Designing a nanobody against a rifampin ADP-ribosyltransferase domain

A surface made of short strands and loops poses a mixed chemical problem. Its exposed backbone needs hydrogen-bond partners to replace water, its aliphatic side chains favor burial, and its acidic and basic groups are costly to cover without compensation. Here such a surface belongs to a bacterial rifampin ADP-ribosyltransferase domain-containing protein, and the binder is a nanobody. All structures and binding effects come from computer modelling, not from measurement.

Target sequence: MVPQIPKPFEVYQAGVFLHGTRADLSVGDLLVPGRLSNYDRDRVMNHVYVTETLDAAVWGAEMAAGDGRCRILVVEPQGHVEDDPNVTDKKMPGNPTRSYRTKEPVRIVGEITDWVGHTEEQLQSMRAGLADLRRRGLDVIYD

Starting nanobody: DVQLVESGGGLVQPGGSLRLSCAASESISGIKSLAWYRQGPGEQRELVAVITDDGRTWYADSVKGRFTISRDNAKNMVYLLMSNLRPEDTAVYYCNRNYKRPWGQGTQVTVSS

Structure prediction before any mutation:
């Protein structure tokens, strides 16, 4: 089997939601809101974030706080989801990463294991960009 | 494999209270999420409340403000404190850690005047 390389804006599979994480979770577990922000550890997040694109899920896992291995979980939101306002109608119109959030529980139903992470250059560029936004006070998060 | 046994149901008048118990056969301290579900007559089973191992909780809108889920890892117990009960809360209540595991017999709650 050839590992799936994340391509921006490519839907993994229509109707399938993904969640990238470093958390120690298993199939059958429920995720609920209230986890600490990966970006601001003093902030409690009021939503669980999910996506239909592998690329966005991989970024979510890679940028997650903690030292656990990156994981891409297949999930089922147990209620209403809405477009993620942090990426909707920003640089591009609409929601091209197919990213969403919910205040409802999210059920873990599977895990994708045959994927390729971003290159070290991409990771360094992303982390540098986030650090620059923080230094400039432009790291506003809508939650 | 942990077994979960529900108890504490009964017949209660509207506005009354009940506390349901869920006894685990083994330690629950490593279980990431525990939940109460209910199934009313002719209805599909629905998620009522969730508690995580780090103490975060979630409640369905229909019970928010009236029900409280808690866990006691030392006693291997999960509880559902139900207050201000309504006839629509009538259901068999189930405790489960994982939707893929077998359901127990549940405990019947009947709210009737």
């Amino acid at each position: 089997m050839v590992p799936q390389i994340p391509k921006p804006f490519e839907v993994y599979q229509a109707g399938v939601f993904l969640h990238g994480t470093r958390a120690d979770l298993s199939v059958g577990d429920l995720l609920v809101p209230g986890r600490l922000s990966n970006y601001d550890r003093d902030r409690v997040m009021n939503h669980v974030y999910v996506t239909e694109t592998l690329d966005a899920a991989v970024w979510g896992a890679e940028m997650a706080a903690g030292d656990g291995r990156c994981r891409i979980l297949v999930v089922e939101p147990q209620g209403h989801v809405e477009d993620d306002p942090n990426v909707t109608d920003k640089k591009m119109p609409g929601n091209p990463t197919r990213s969403y959030r919910t205040k409802e529980p999210v059920r873990i139903v599977g895990e994708i294991t045959d994927w390729v992470g971003h290159t070290e250059e991409q990771l360094q560029s992303m982390r540098a960009g986030l650090a620059d936004l923080r230094r400039r006070g432009l790291d506003v998060i809508y939650d | 494999d942990v077994q979960l046994v529900e108890s504490g149901g009964g017949l209660v008048q509207p506005g009354g209270s009940l506390r349901l118990s869920c006894a685990a056969s083994e330690s629950i301290s490593g279980i990431k999420s525990l939940a109460w579900y209910r199934q009313g007559p002719g209805e599909q089973r629905e998620l009522v409340a969730v508690i995580t191992d780090d103490g975060r909780t979630w409640y369905a809108d229909s019970v928010k403000g009236r029900f409280t889920i808690s866990r006691d890892n030392a006693k291997n117990m999960v509880y559902l404190l139900m207050s201000n009960l309504r006839p629509e809360d009538t259901a068999v209540y189930y405790c489960n850690r994982n939707y893929k595991r077998p359901w127990g017999q549940g405990t019947q709650v009947t709210v009737s005047s």

Residues are numbered sequentially along each chain, not by an antibody scheme. Every change is made in the binder, on the best design so far.

The first round changes valine 50 to methionine and tryptophan 58 to tyrosine, which is predicted to be very harmful to binding. In the starting design, both CDR2 residues rest on target Val32, with Val50 also against target Leu30 and Trp58 against target Pro105. The variant cannot be placed reliably, but a longer chain and a smaller ring may fit this nonpolar patch poorly.

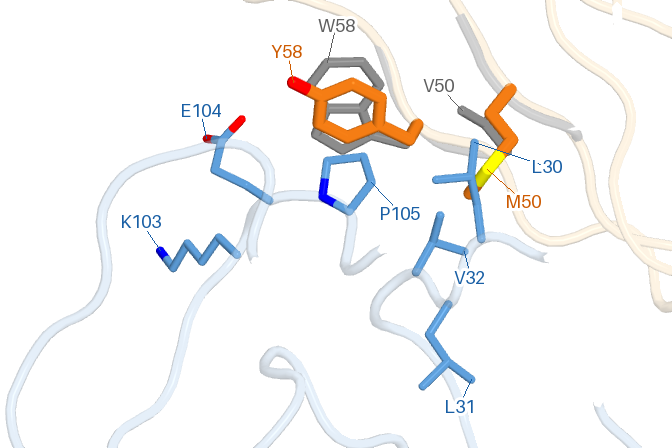
Valine 50 to methionine and tryptophan 58 to tyrosine, overlaid on the earlier pose near Leu30, Val32 and Pro105, with old side chains gray, new ones orange and target residues blue. In every panel, a dashed line is a polar contact in that particular model; only those that persist from model to model count as bonds in the text.

Round two evaluates arginine 56 to serine with tryptophan 58 to tyrosine, which hurts predicted binding badly. Binder Arg56, in CDR2, hydrogen-bonds to the target's Val32 backbone but lies near the like-charged target Arg35. Serine would remove both features, though without a dependable pose its effect remains unknown.

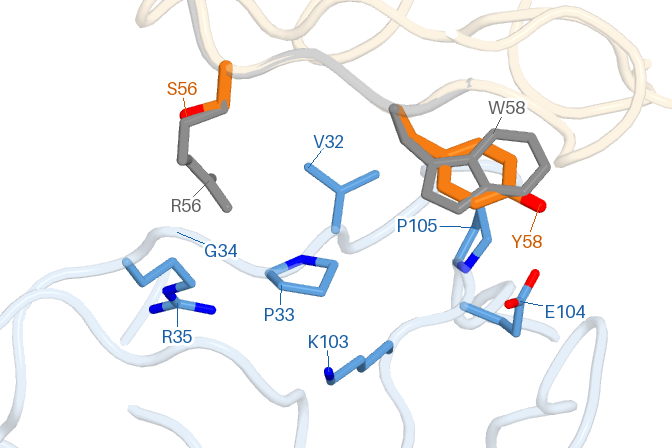
Arginine 56 to serine and tryptophan 58 to tyrosine, overlaid on the earlier pose near target Val32, Arg35 and Pro105.

Round three models threonine 52 to valine, arginine 56 to isoleucine and asparagine 98 to leucine, and these appear to impair binding severely. Thr52 only grazes the target, while Asn98, in CDR3, hydrogen-bonds to its Val27 backbone. No convincing complex forms, perhaps because aliphatic replacements leave target backbone without partners.

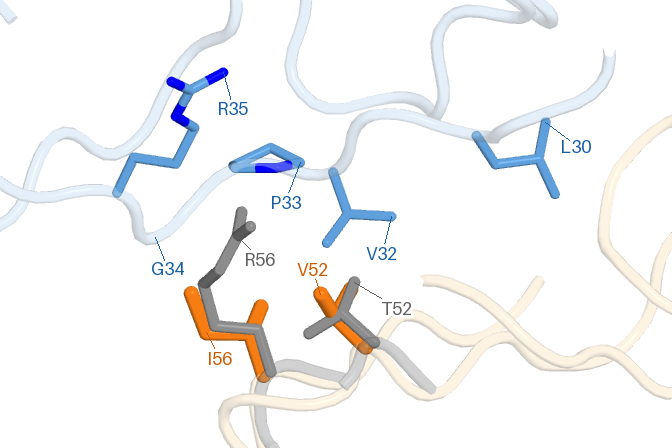
Threonine 52 to valine and arginine 56 to isoleucine, overlaid on the earlier pose near target Leu30, Val32 and Arg35.

Round four examines arginine 56 to aspartate with tyrosine 99 to arginine, and the result is a large predicted loss. Aspartate might complement target Arg35, but the other change puts a positive charge where the CDR3 tyrosine lay against target Arg107. Repulsion is plausible, though the pose is too uncertain to show it.

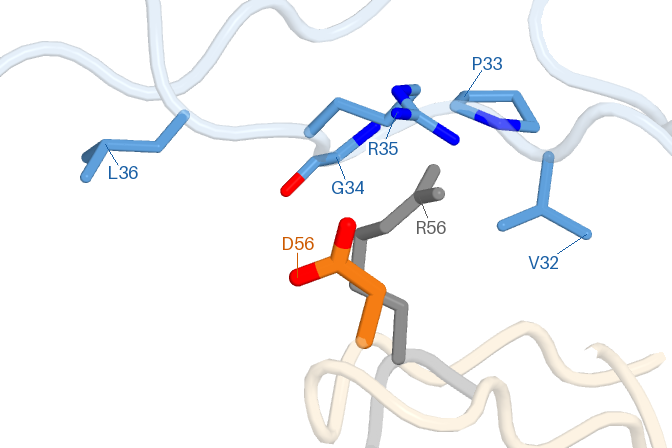
Arginine 56 to aspartate, beside target Val32, Gly34 and Arg35.

In round five, lysine 32 to tryptophan, asparagine 98 to glycine and arginine 101 to glutamate are together predicted to be beneficial, and all are carried forward. The CDR1 lysine lay against target Asp24 and Asp29. Tryptophan spreads across target Ala23, Leu25, Asp29 and Leu31 and hydrogen-bonds to the Leu30 backbone, a pairing of burial and polarity that suits an indole ring.

Gly98 gives up the asparagine's hydrogen bond, but binder Tyr99 now makes a backbone-to-backbone bond with target Gly28, and binder Lys100 bonds to target Ser26. Glycine may let CDR3 settle differently. Position 101 has no lasting contact before or after, and no single change can take the credit.

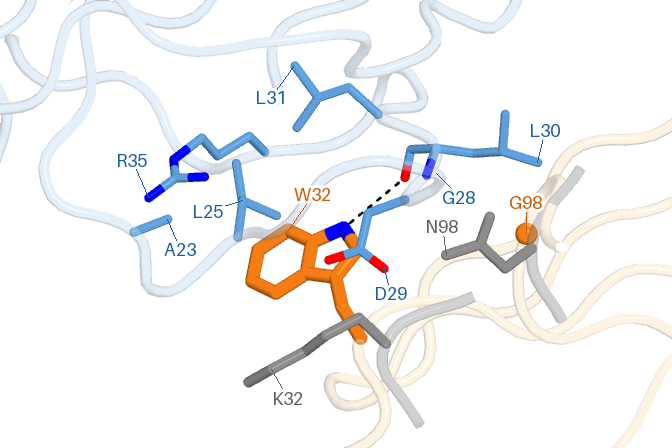
Lysine 32 to tryptophan and asparagine 98 to glycine, among target Ala23, Leu25, Gly28, Leu30 and Leu31.

Round six evaluates alanine 35 to isoleucine, arginine 97 to proline and tyrosine 99 to glycine, which hurt modelled binding greatly. Ile35, in CDR1, gains contact with target Leu30, but binder Leu47 loses it. Pro97 drops a faint contact, and Gly99 loses the bond to target Gly28 and most contact with Arg107, suggesting a disturbed CDR3.

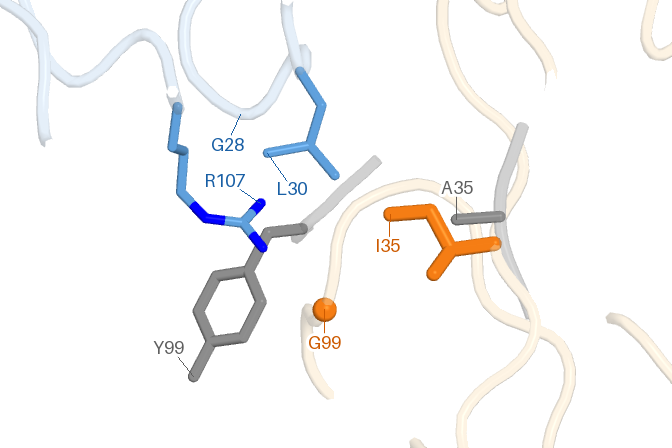
Alanine 35 to isoleucine and tyrosine 99 to glycine, with target Gly28, Leu30 and Arg107.

Round seven models arginine 56 to alanine and lysine 100 to arginine, which appear to enhance binding and are both retained. Arg100 keeps the lysine's salt bridge with target Asp29 and trades a hydrogen bond to Ser26 for one to the Val27 backbone. Ala56 surrenders the bond to target Val32 but still touches Gly34. Target Arg35 now forms a salt bridge with binder Asp53 and meets binder Asp54 and Trp32. Removing a neighboring positive charge may permit this, although the earlier replacements at 56, with different companion changes, brought no gain.

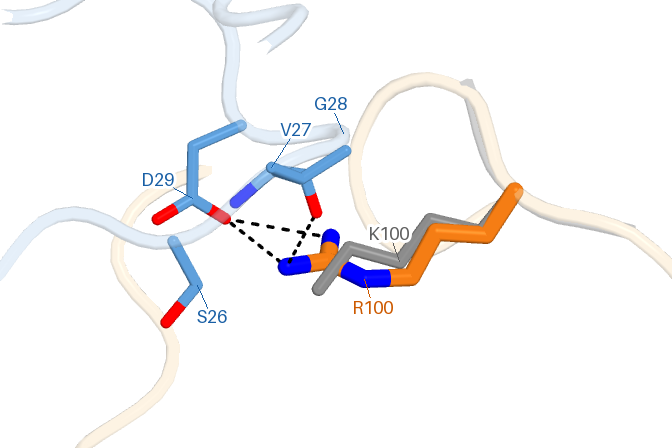
Lysine 100 to arginine, beside target Ser26, Val27, Gly28 and Asp29.

Round eight examines glycine 98 to tyrosine, tyrosine 99 to asparagine and arginine 100 to glutamine, giving a large predicted loss relative to the best design so far. No reliable pose emerges. Glutamine cannot keep the salt bridge to target Asp29, asparagine has no ring to offer target Arg107, and Tyr98 may crowd the loop.

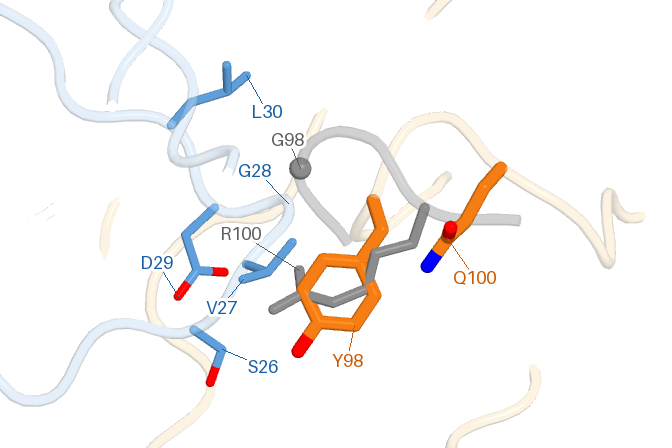
Glycine 98 to tyrosine and arginine 100 to glutamine, near target Val27, Gly28 and Asp29.

In round nine, serine 33 to valine, aspartate 54 to alanine and tyrosine 99 to arginine are predicted to be very harmful. The complex is uncertain, but the changes remove a CDR1 hydroxyl at the target's Leu30 backbone and a salt-bridge partner of target Arg35, and again put arginine where it could repel target Arg107.

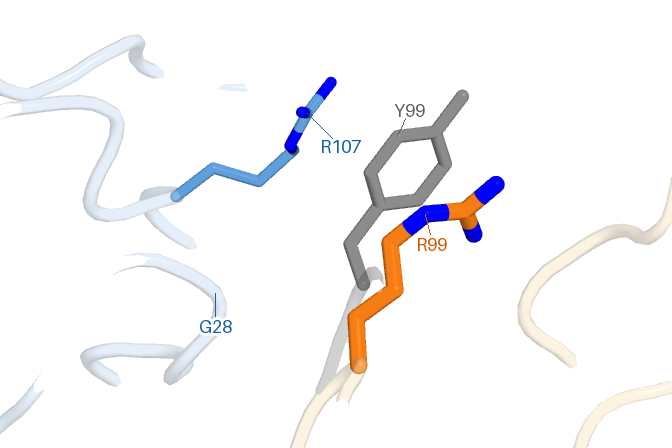
Tyrosine 99 to arginine, with target Gly28 and Arg107.

Round ten evaluates serine 33 to alanine with tryptophan 58 to tyrosine, which sharply hurts predicted binding. Ala33 loses the hydrogen bond to target Leu30 and scarcely reaches it. Tyr58 stays on target Pro105 and bonds to Glu104, but gives up Val32 and the tryptophan's bond to the Lys103 backbone. The new polar contact apparently cannot offset these losses.

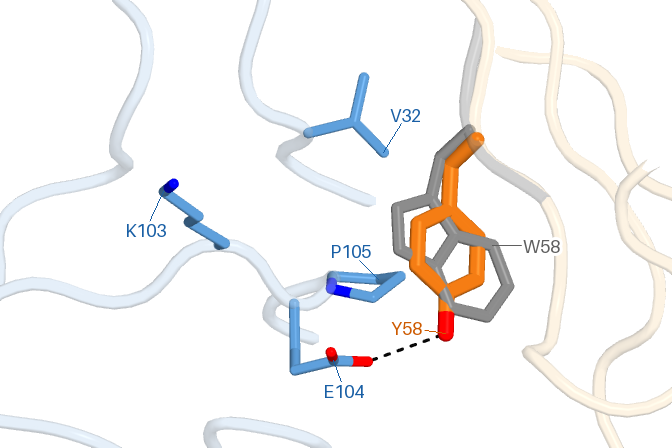
Tryptophan 58 to tyrosine, among target Val32, Lys103, Glu104 and Pro105.

Round eleven models aspartate 54 to proline, tryptophan 58 to phenylalanine and tyrosine 99 to phenylalanine, which appear to impair binding greatly. Phe99 preserves the tyrosine's contacts. Phe58 covers target Val32 and Pro105 but has no donor for the Lys103 backbone. Pro54 leaves the interface, and target Arg35 loses its salt bridges to both CDR2 aspartates, a likely contributor.

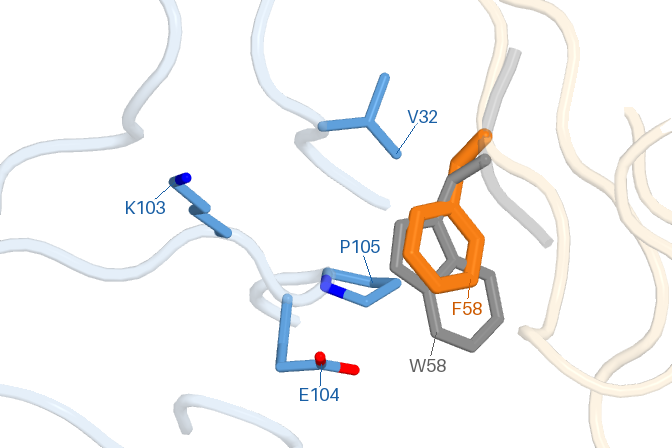
Tryptophan 58 to phenylalanine, among target Val32, Lys103, Glu104 and Pro105.

Round twelve examines tryptophan 32 to leucine with tryptophan 58 to phenylalanine, and the result is a large computed loss with no settled pose. Both replacements stay hydrophobic but are smaller and lack the indole NH, so greasiness alone seems insufficient.

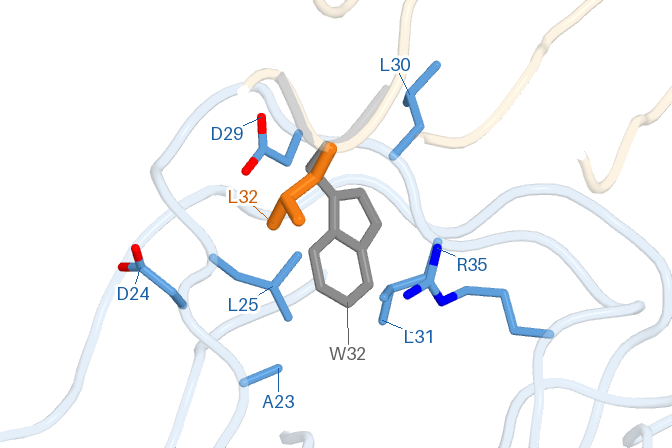
Tryptophan 32 to leucine, overlaid on the earlier pose near target Leu25, Leu30 and Leu31.

In round thirteen, threonine 52 to tyrosine and tyrosine 99 to phenylalanine are predicted to be very harmful. Tyr52 exchanges the threonine's hydrogen bond to target Arg35 for one to the Val32 backbone, and Phe99 touches more of the target. Yet binder Ser33 and Val50 both lose target Leu30, suggesting that added bulk displaces the center of the interface.

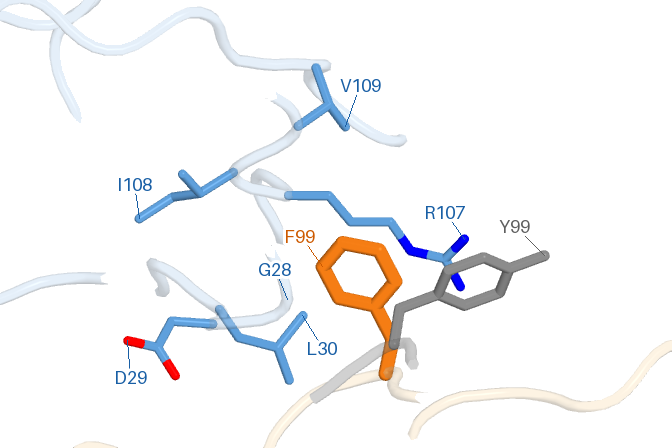
Tyrosine 99 to phenylalanine, near target Gly28, Asp29, Leu30 and Arg107.

Round fourteen evaluates tryptophan 32 to arginine with glycine 98 to lysine, which hurts expected binding severely and leaves the pose undefined. Acidic target residues lie nearby, but arginine probably cannot match the ring's cover of target Leu25 and Leu31, and lysine may not fit where glycine sat.

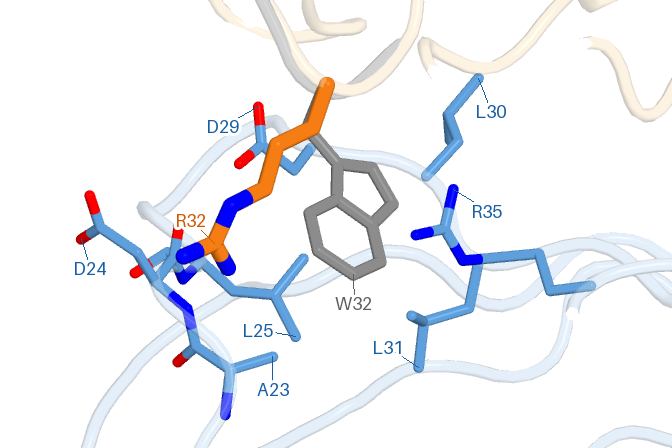
Tryptophan 32 to arginine, overlaid on the earlier pose near target Asp24, Leu25, Asp29 and Leu31.

Round fifteen models tryptophan 32 to asparagine, tryptophan 58 to serine and arginine 100 to lysine, which appear to impair binding drastically. No trustworthy complex results. Lysine served at 100 earlier, so replacing both broad rings with small polar groups is the likelier cause.

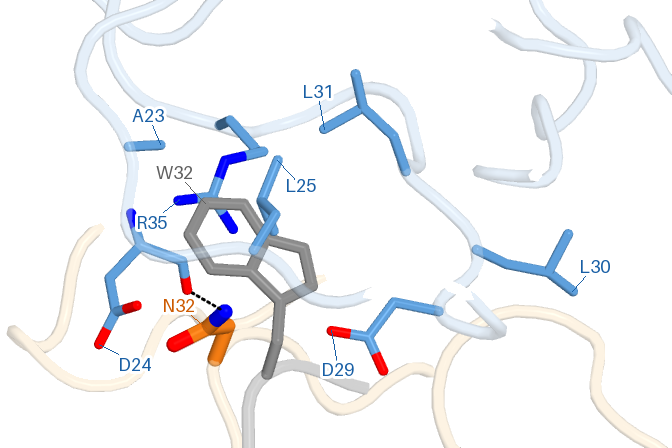
Tryptophan 32 to asparagine, near target Ala23, Leu25, Leu30 and Leu31.

Round sixteen examines aspartate 54 to arginine, alanine 56 to arginine and tyrosine 99 to leucine, and the result is a predicted loss, clear though smaller than the others. Leu99 keeps the contacts with target Gly28 and Arg107 and adds a hydrogen bond to the latter, while Arg56 bonds to the target's Gly34 backbone. However, Arg54 makes no lasting contact and binder Asp53 loses its salt bridge, consistent with positive charge being unwelcome near target Arg35.

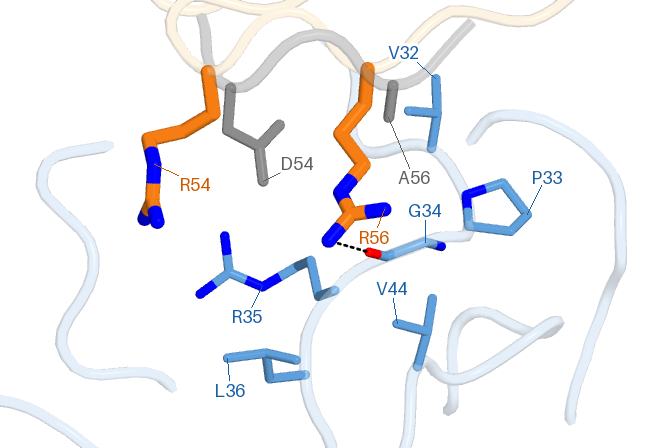
Aspartate 54 to arginine and alanine 56 to arginine, near target Val32, Gly34 and Arg35.

The best design overall is that of round seven, which carries Trp32, Ala56, Gly98, Arg100 and Glu101. It is predicted to bind far better than the starting nanobody, through a confidently modelled interface.

Final nanobody: DVQLVESGGGLVQPGGSLRLSCAASESISGIWSLAWYRQGPGEQRELVAVITDDGATWYADSVKGRFTISRDNAKNMVYLLMSNLRPEDTAVYYCNRGYREPWGQGTQVTVSS

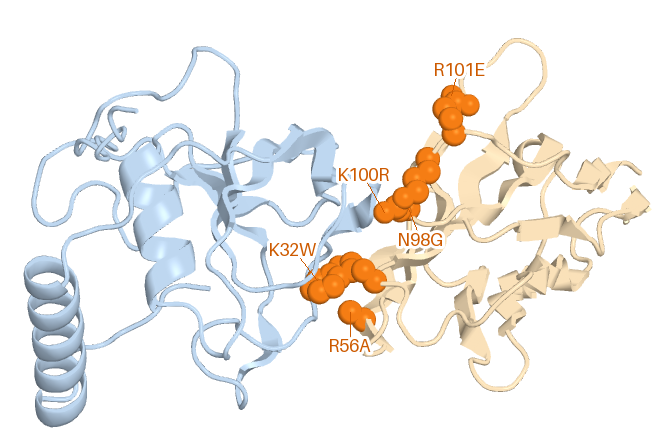
The final complex, with the target pale blue, the binder pale orange and side chains that differ from the start as orange spheres.

Because changes came in groups, the preferences of single positions remain inferences. The predictions favor tryptophan at binder positions 32 and 58, each covering nonpolar surface while hydrogen-bonding to target backbone. Between them, target Leu30 is held by the hydroxyl of binder Ser33 and the aliphatic Leu47 and Val50. Target Arg35 is best met by binder Thr52, Asp53 and Asp54, with a small neutral residue at 56. In CDR3, the favored arrangement is glycine at 98, tyrosine at 99 against target Gly28 and Arg107, and a basic residue at 100 for target Asp29. The models argue against shrinking either tryptophan, adding bulk that displaces the contacts with target Leu30, and placing positive charge beside target Arg35 or Arg107.